# Designing a minibinder for a STAS/SEC14 domain-containing protein

The target is a STAS/SEC14 domain-containing protein from Flammeovirgaceae.

Target sequence: MEAAKSTYLIILHDTEKELLEFVWQDTSNLIDQEFRKNLMIQKECVLKYKPKRILLHTQTFQMTISVETQHWVNNEILITWANTGVKKVAFLMTEEWIAQLSIEQAMAEETSNKFLTRYFKSRSEALEWLQS

Starting binder sequence: DEEIVAAVKKYLKNVVKQLGYPEYYDVAKDVVEEALDGGLDDFDVDDLERRLREKFKKYGGDDDEAEEIIENVIYFVRFVIEKLKR

The predicted pose of the binder on its target:
Amino acid sequence: MEAAKSTYLIILHDTEKELLEFVWQDTSNLIDQEFRKNLMIQKECVLKYKPKRILLHTQTFQMTISVETQHWVNNEILITWANTGVKKVAFLMTEEWIAQLSIEQAMAEETSNKFLTRYFKSRSEALEWLQS
Amino acid sequence: DEEIVAAVKKYLKNVVKQLGYPEYYDVAKDVVEEALDGGLDDFDVDDLERRLREKFKKYGGDDDEAEEIIENVIYFVRFVIEKLKR
Repeated sequence: MEAAKSTYLIILHDTEKELLEFVWQDTSNLIDQEFRKNLMIQKECVLKYKPKRILLHTQTFQMTISVETQHWVNNEILITWANTGVKKVAFLMTEEWIAQLSIEQAMAEETSNKFLTRYFKSRSEALEWLQS
Repeated sequence: DEEIVAAVKKYLKNVVKQLGYPEYYDVAKDVVEEALDGGLDDFDVDDLERRLREKFKKYGGDDDEAEEIIENVIYFVRFVIEKLKR
């Protein structure tokens, strides 16, 4: 079920799996202010649905996340996921390895230790891990 | 090694665009390329930082903008080095 939608983001909720899917769209023109707005939409969905599992579709993600924004993500977004009861977060990897490293750098901050994070090329493998 | 230099240059290009200073890429790209020519094995991150700061000072831009770019590049390079070490 579609839970939210913006220019850059589609959010899907699966009640049975207690799963939110965050589907990033074309981010080639995405700037920090808009990125943060979209993460606040994600935060609102996490607070509303209280999922145990998150799947992020970042295969086309092209934005480089600055250090300041990485800290903001940790302090505003990831802490909310942890406090709401998220247990597992899976990413479908971008083909842009710089963007992938940027994502991994953001997720390496201390708050993300409160849930498990894994990176996959295949949706079926990610879903299998999320259910395990 | 050429893959790493290309990656850091692309990171520099992307981050200056995200920070709103795309013109700084041309200022700093050759410094990054030259400093990383030998790869990351015994890489002196402090030397890269010093070279970038010197280059930005000669360019004559805003000191705060330069420091912001340097922080991002150095943080990224340190992360790459750490990932390669396991």

All structures and binding outcomes described here are computed predictions, not experimental measurements.

## Variant 1

Binder Gln18 hydrogen-bonds to the backbone of target Leu30 and rests against Met63, while binder Leu19 grazes target Ser66. Binder Asn72 contacts target Ser66 and Val67, hydrogen-bonding to the latter's backbone. What happens with the hydrophobic changes Gln18→Leu, Leu19→Met and Asn72→Phe?

Result: The variant ranks lower than the starting design, which remains the incumbent. No reliable bound arrangement emerges. Losing two hydrogen-bonding amides may be responsible.

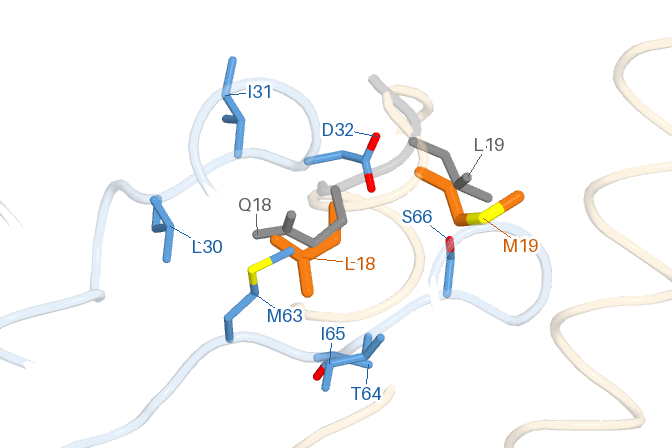
Gln18→Leu and Leu19→Met are overlaid on the earlier pose, with old side chains gray, new ones orange, and target residues, including Leu30, Met63 and Ser66, blue. Throughout, dashed lines are the polar contacts of just the one model drawn; the text goes by what most predictions agree on, which may be fewer bonds.

## Variant 2

On binder helix 4, beyond Asn72, Phe76 meets target Leu101, and Phe79 lies against target Glu104 and Gln105. How does the combination Asn72→Ile, Phe76→Pro and Phe79→Thr fare?

Result: Predicted binding is reduced, and the binder cannot be placed confidently. Proline may distort the helix, though removing two rings and an amide could also matter.

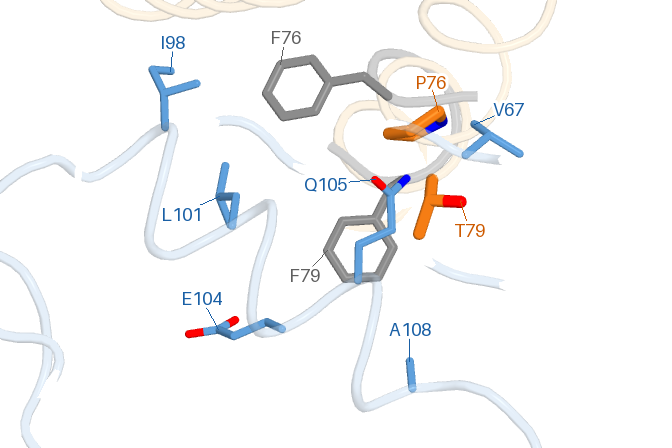
Phe76→Pro and Phe79→Thr are overlaid on the earlier pose near target Leu101, Glu104 and Gln105.

## Variant 3

Ala7, on binder helix 1, touches target Trp97 and Ile98, and binder Glu71 brushes target Val67. What follows from Ala7→Ile and Glu71→Asp, together with Phe79→Leu?

Result: This is a poorer predicted binder, with uncertain placement. Leucine may not replace the ring's broad surface, or the β-branched isoleucine may suit the helix poorly.

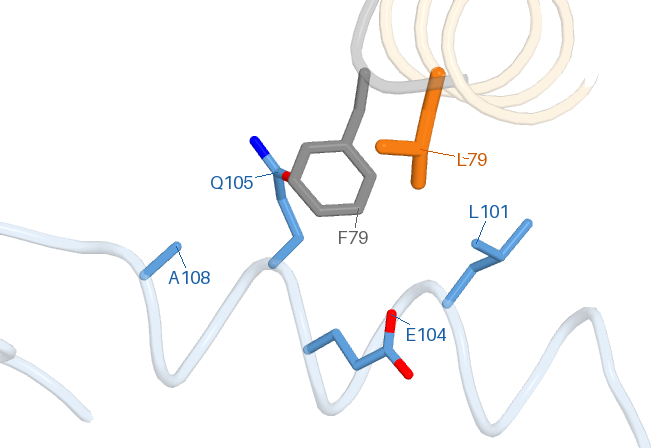
Phe79→Leu appears beside target Leu101, Glu104 and Gln105.

## Variant 4

Asn72→Trp puts a bulky ring at the contact with target Ser66 and Val67, while Phe79→Tyr adds a hydroxyl near target Glu104. Does the extra size help or hurt?

Result: The pair is predicted to impair binding and gives no dependable pose. Tryptophan probably cannot reproduce asparagine's close hydrogen bond to the target backbone.

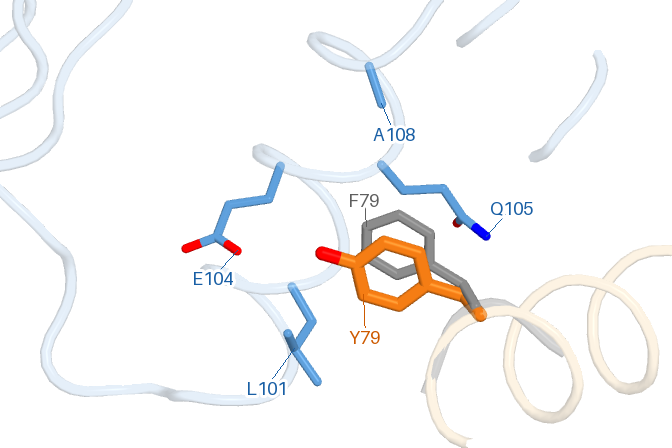
Phe79→Tyr is overlaid on the earlier pose near target Glu104 and Gln105.

## Variant 5

What if Phe79→Tyr instead accompanies Glu71→Phe, which replaces an acid that only skims target Val67?

Result: A predicted loss follows, again without a trustworthy pose. Tyrosine is common to both variants, making it a suspect, but it is never tested alone.

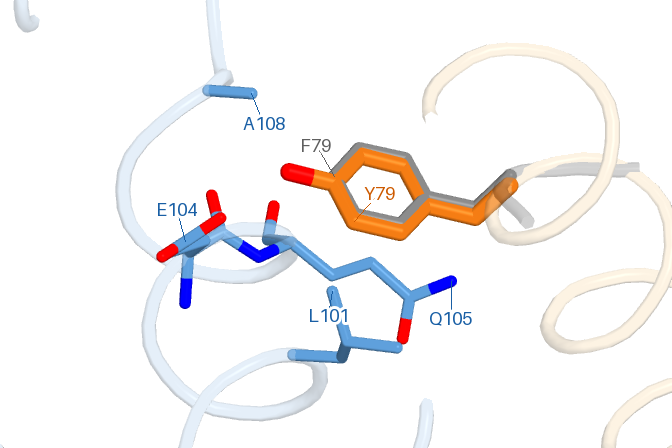
Phe79→Tyr is shown with target Leu101, Glu104, Gln105 and Ala108.

## Variant 6

Binder Lys10 forms a salt bridge with target Glu96 and leans on Ile98. What does Lys10→Phe do by itself?

Result: It ranks lower, and its contacts cannot be assigned reliably. A flexible, positive side chain probably suits this mixed acidic and hydrophobic patch better than a rigid, neutral ring.

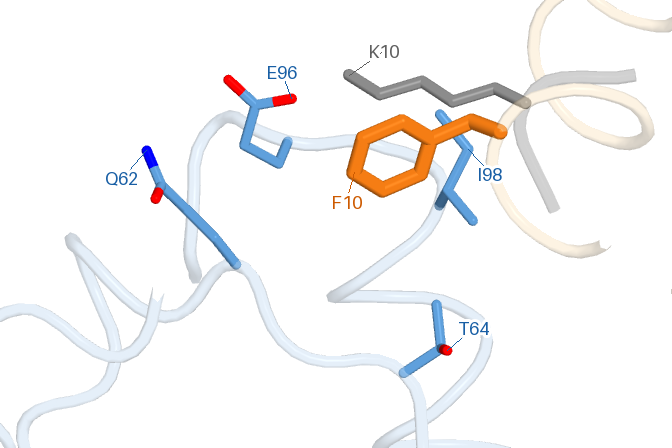
Lys10→Phe appears near target Glu96 and Ile98.

## Variant 7

Binder Ala7 offers only a methyl group to target Trp97 and Ile98. Binder Glu68 sits close to another negative charge, the target's own Glu68. How do Ala7→Leu and Glu68→Arg compare?

Result: Predicted binding is improved, and this variant becomes the incumbent. Leu7 keeps both hydrophobic contacts, Arg68 forms a salt bridge with target Glu68, and binder Lys83 gains contact with target Leu101. Turning repulsion into attraction and adding hydrophobic surface plausibly both contribute.

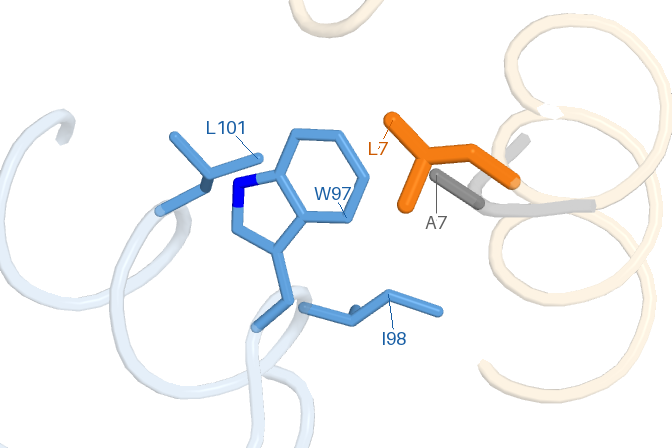
Ala7→Leu is shown with target Trp97, Ile98 and Leu101.

## Variant 8

In the incumbent, Lys10 still pairs with target Glu96, and Phe79 covers target Leu101, Glu104 and Gln105. What is the effect of Lys10→Leu and Phe79→Leu?

Result: The predicted loss is large, and no convincing complex forms in the model. Giving up both a salt bridge and an aromatic surface is a likely cause.

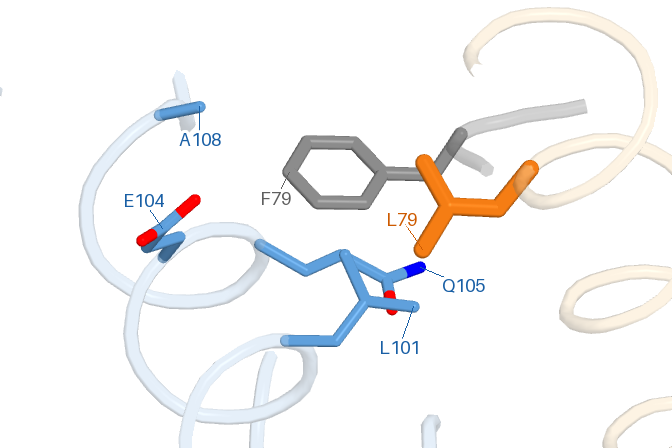
Phe79→Leu appears with target Leu101, Glu104 and Gln105.

## Variant 9

Binder Tyr75 lies against target Val67 and Gln105, and its backbone hydrogen-bonds to that glutamine. What happens when Tyr75→Ala removes the ring?

Result: The variant ranks higher and takes over as incumbent. Ala75 retains only the backbone hydrogen bond, so the contacts do not explain the gain. Alanine may relieve crowding or stabilize the helix.

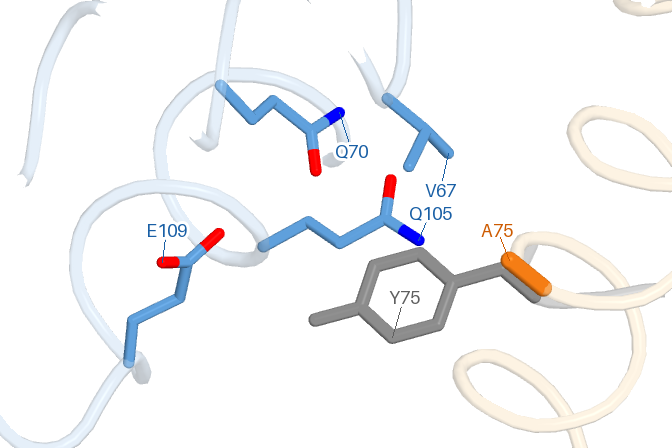
Tyr75→Ala is shown near target Val67 and Gln105.

## Variant 10

Binder Lys10 bridges to target Glu96, binder Asn14 touches and hydrogen-bonds to target Thr64, and binder Glu71 now lies near target Glu68. Where do Lys10→Arg, Asn14→Ser and Glu71→Lys lead?

Result: They give a better predicted binder, and all are carried forward. Arg10 keeps the salt bridge, Ser14 keeps the hydrogen bond, and Lys71 grazes target Val67. Binder Val15 shifts from target Ser66 to Thr64, Leu7 loses target Ile98, and Gln18 loses its bond to target Leu30. Relief of repulsion at position 71 may outweigh these losses.

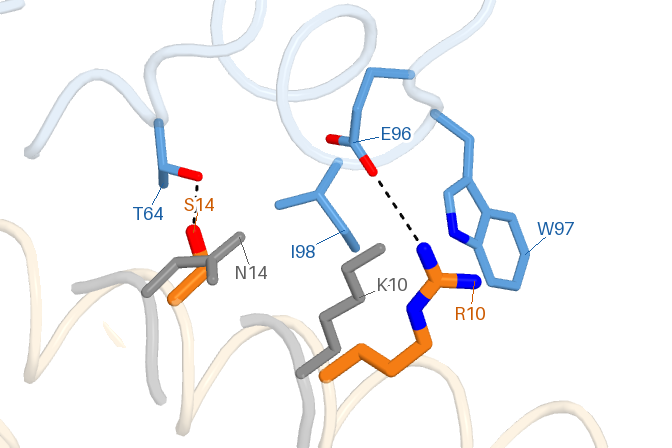
Lys10→Arg and Asn14→Ser appear with target Thr64, Glu96 and Ile98.

## Variant 11

Binder Val15 touches target Thr64, whereas binder Asp64 has no consistent partner on the target. Do the conservative changes Val15→Ile and Asp64→Glu matter?

Result: They are predicted to improve binding and join the incumbent. Ile15 settles against target Ser66, while Glu64 still makes no lasting contact. Isoleucine may fit better, or glutamate may favor the helix.

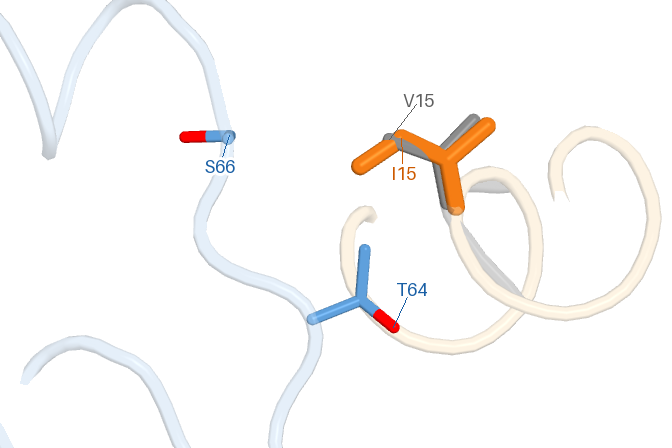
Val15→Ile is shown beside target Thr64 and Ser66.

## Variant 12

Binder Leu7 meets target Trp97, and Gln18 meets target Met63. Binder Asn72 now hydrogen-bonds to target Glu68 as well as the Val67 backbone. What comes of Leu7→Tyr, Gln18→Ser and Asn72→Ser?

Result: Predicted binding is reduced. Tyr7 scarcely reaches Trp97, and Ser72 keeps only the backbone bond. Ser18 gains hydrogen bonds with target Asp32 and Thr64, and its neighbors add contacts, but binder Ala75 and Phe79 lose their hold on target Gln105. Helix 1 seems to gain at helix 4's expense.

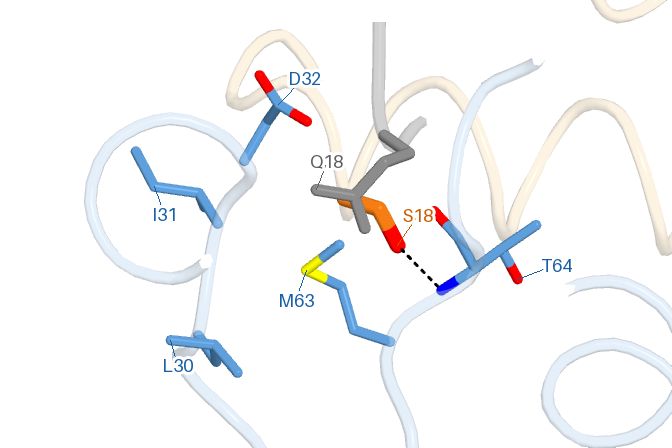
Gln18→Ser appears with target Asp32, Met63 and Thr64.

## Variant 13

Binder Arg10 now rests on target Ile98 without its salt bridge. Ile15 contacts target Ser66, and Lys71 skims target Val67 and Glu68. How do Arg10→His, Ile15→Lys and Lys71→Ser perform?

Result: The variant ranks far lower and has no reliable pose. Shortening residue 10 or putting a charge into Ile15's contact could be responsible.

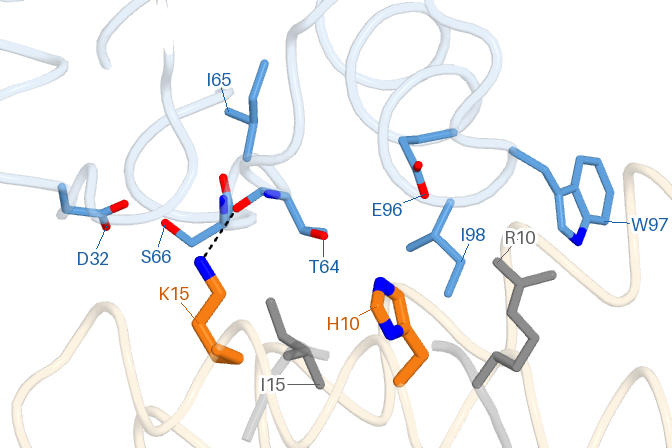
Arg10→His and Ile15→Lys are shown near target Ser66, Glu96 and Ile98.

## Variant 14

Binder Lys71 sits at the fringe of target Val67 and Glu68. What does Lys71→Ala do alone?

Result: Predicted binding is essentially unchanged, so the incumbent keeps lysine. Ala71 still brushes Val67. Any benefit at this position in variant 10 probably comes from removing the acid rather than adding a positive charge.

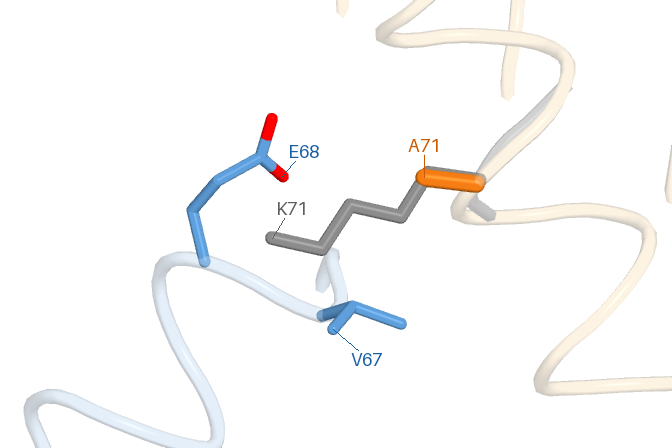
Lys71→Ala appears beside target Val67 and Glu68.

## Variant 15

Binder Leu7 and Arg10 contact target Trp97 and Ile98, respectively. Binder Lys83 touches target Leu101 and forms a salt bridge with Glu104. What about Leu7→Arg, Arg10→Leu and Lys83→Arg?

Result: Together they make a poorer predicted binder. Arg7 still meets Trp97, but Leu10 hardly reaches Ile98, and Arg83 keeps the salt bridge while losing Leu101. Thinner hydrophobic contact may explain the drop.

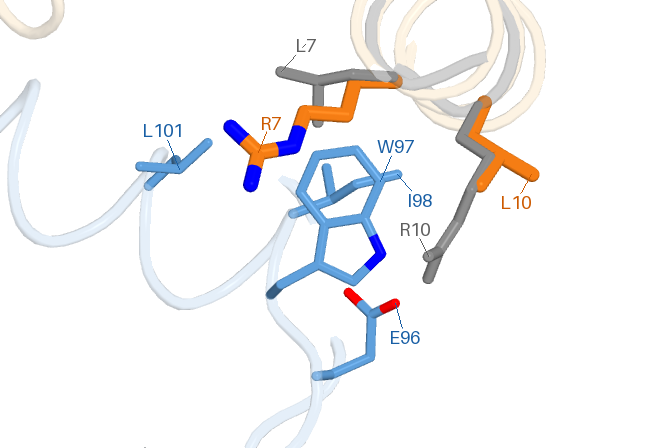
Leu7→Arg and Arg10→Leu are shown with target Trp97 and Ile98.

## Variant 16

Binder Gln18 lies against target Met63. How does Gln18→Glu, which preserves shape but adds charge, affect the ranking?

Result: The variant ranks about level, and the incumbent stays. Glu18 keeps the Met63 contact and sits near target Asp32. These like charges apparently cost little, perhaps because water screens them.

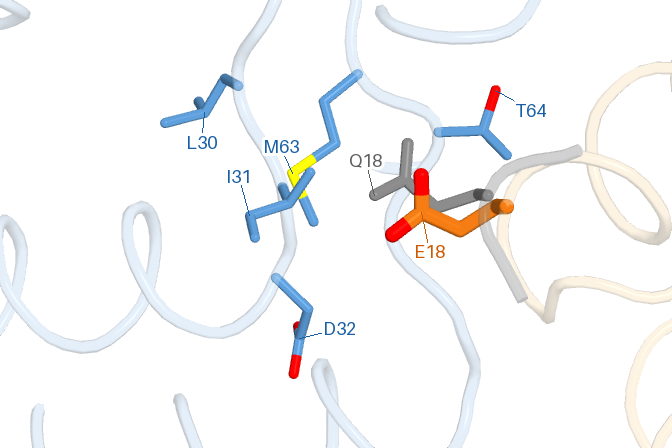
Gln18→Glu appears near target Asp32 and Met63.

## Variant 17

Binder Leu7 leans against target Trp97. What happens when Leu7→Ala restores the starting residue?

Result: The change is predicted to impair binding. Ala7 still touches Trp97, and binder Ile15 picks up target Thr64. This isolated reversal suggests that leucine contributes in its own right, probably by covering more of the ring.

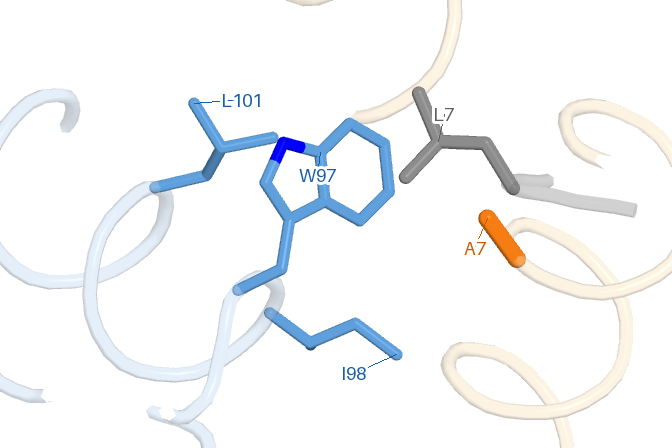
Leu7→Ala is shown with target Trp97, Ile98 and Leu101.

## Variant 18

Binder Gln18 adjoins target Met63, while Lys83 engages target Leu101 and Glu104. How do Gln18→Met and Lys83→Arg fare?

Result: Predicted binding is sharply reduced. Met18 touches target Asp32 and Met63, and Arg83 retains both of lysine's interactions, so the contacts leave this large loss unexplained.

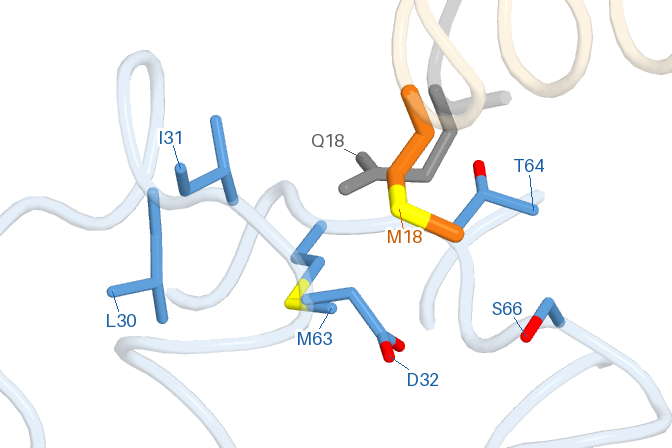
Gln18→Met appears with target Asp32 and Met63.

## What this target wants from a binder

The best design is variant 11, which ranks far higher than the start and has a confidently predicted interface. It carries Ala7→Leu, Lys10→Arg, Asn14→Ser, Val15→Ile, Asp64→Glu, Glu68→Arg, Glu71→Lys and Tyr75→Ala.

Final binder sequence: DEEIVALVKRYLKSIVKQLGYPEYYDVAKDVVEEALDGGLDDFDVDDLERRLREKFKKYGGDDEEAERIIKNVIAFVRFVIEKLKR

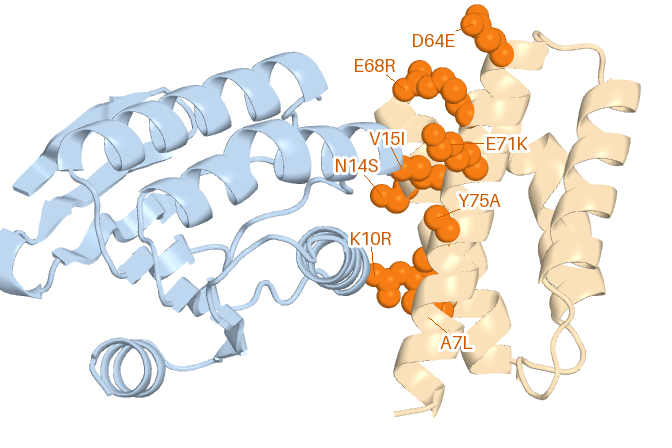
The final complex shows the target in pale blue and the binder in pale orange, with side chains that differ from the start as orange spheres.

On binder helix 1, the predictions favor leucine at position 7 against target Trp97 and a long, positive side chain at 10 beside target Ile98 and Glu96. Binder Tyr11, never varied, spans target Thr64 and Ile98. A hydrogen-bonding residue at 14 serves target Thor64, isoleucine at 15 meets target Ser66, and glutamine or glutamate at 18 suits target Met63.

On helix 4, they favor positive partners for the target's acids: Arg68 for target Glu68 and Lys83 for target Glu104. Between them, binder Asn72 bonds to the target backbone at Val67, while Phe76 and Phe79 cover target Leu101, Glu104 and Gln105. Alanine suffices at 71 and is preferred to tyrosine at 75.

The predictions argue against acids facing target Glu68 and hydrophobic replacements at binder position 10. Every variant that replaces binder Asn72, Phe76, Phe79 or Lys83 also ranks lower, although those changes always come with others, so their individual costs remain uncertain.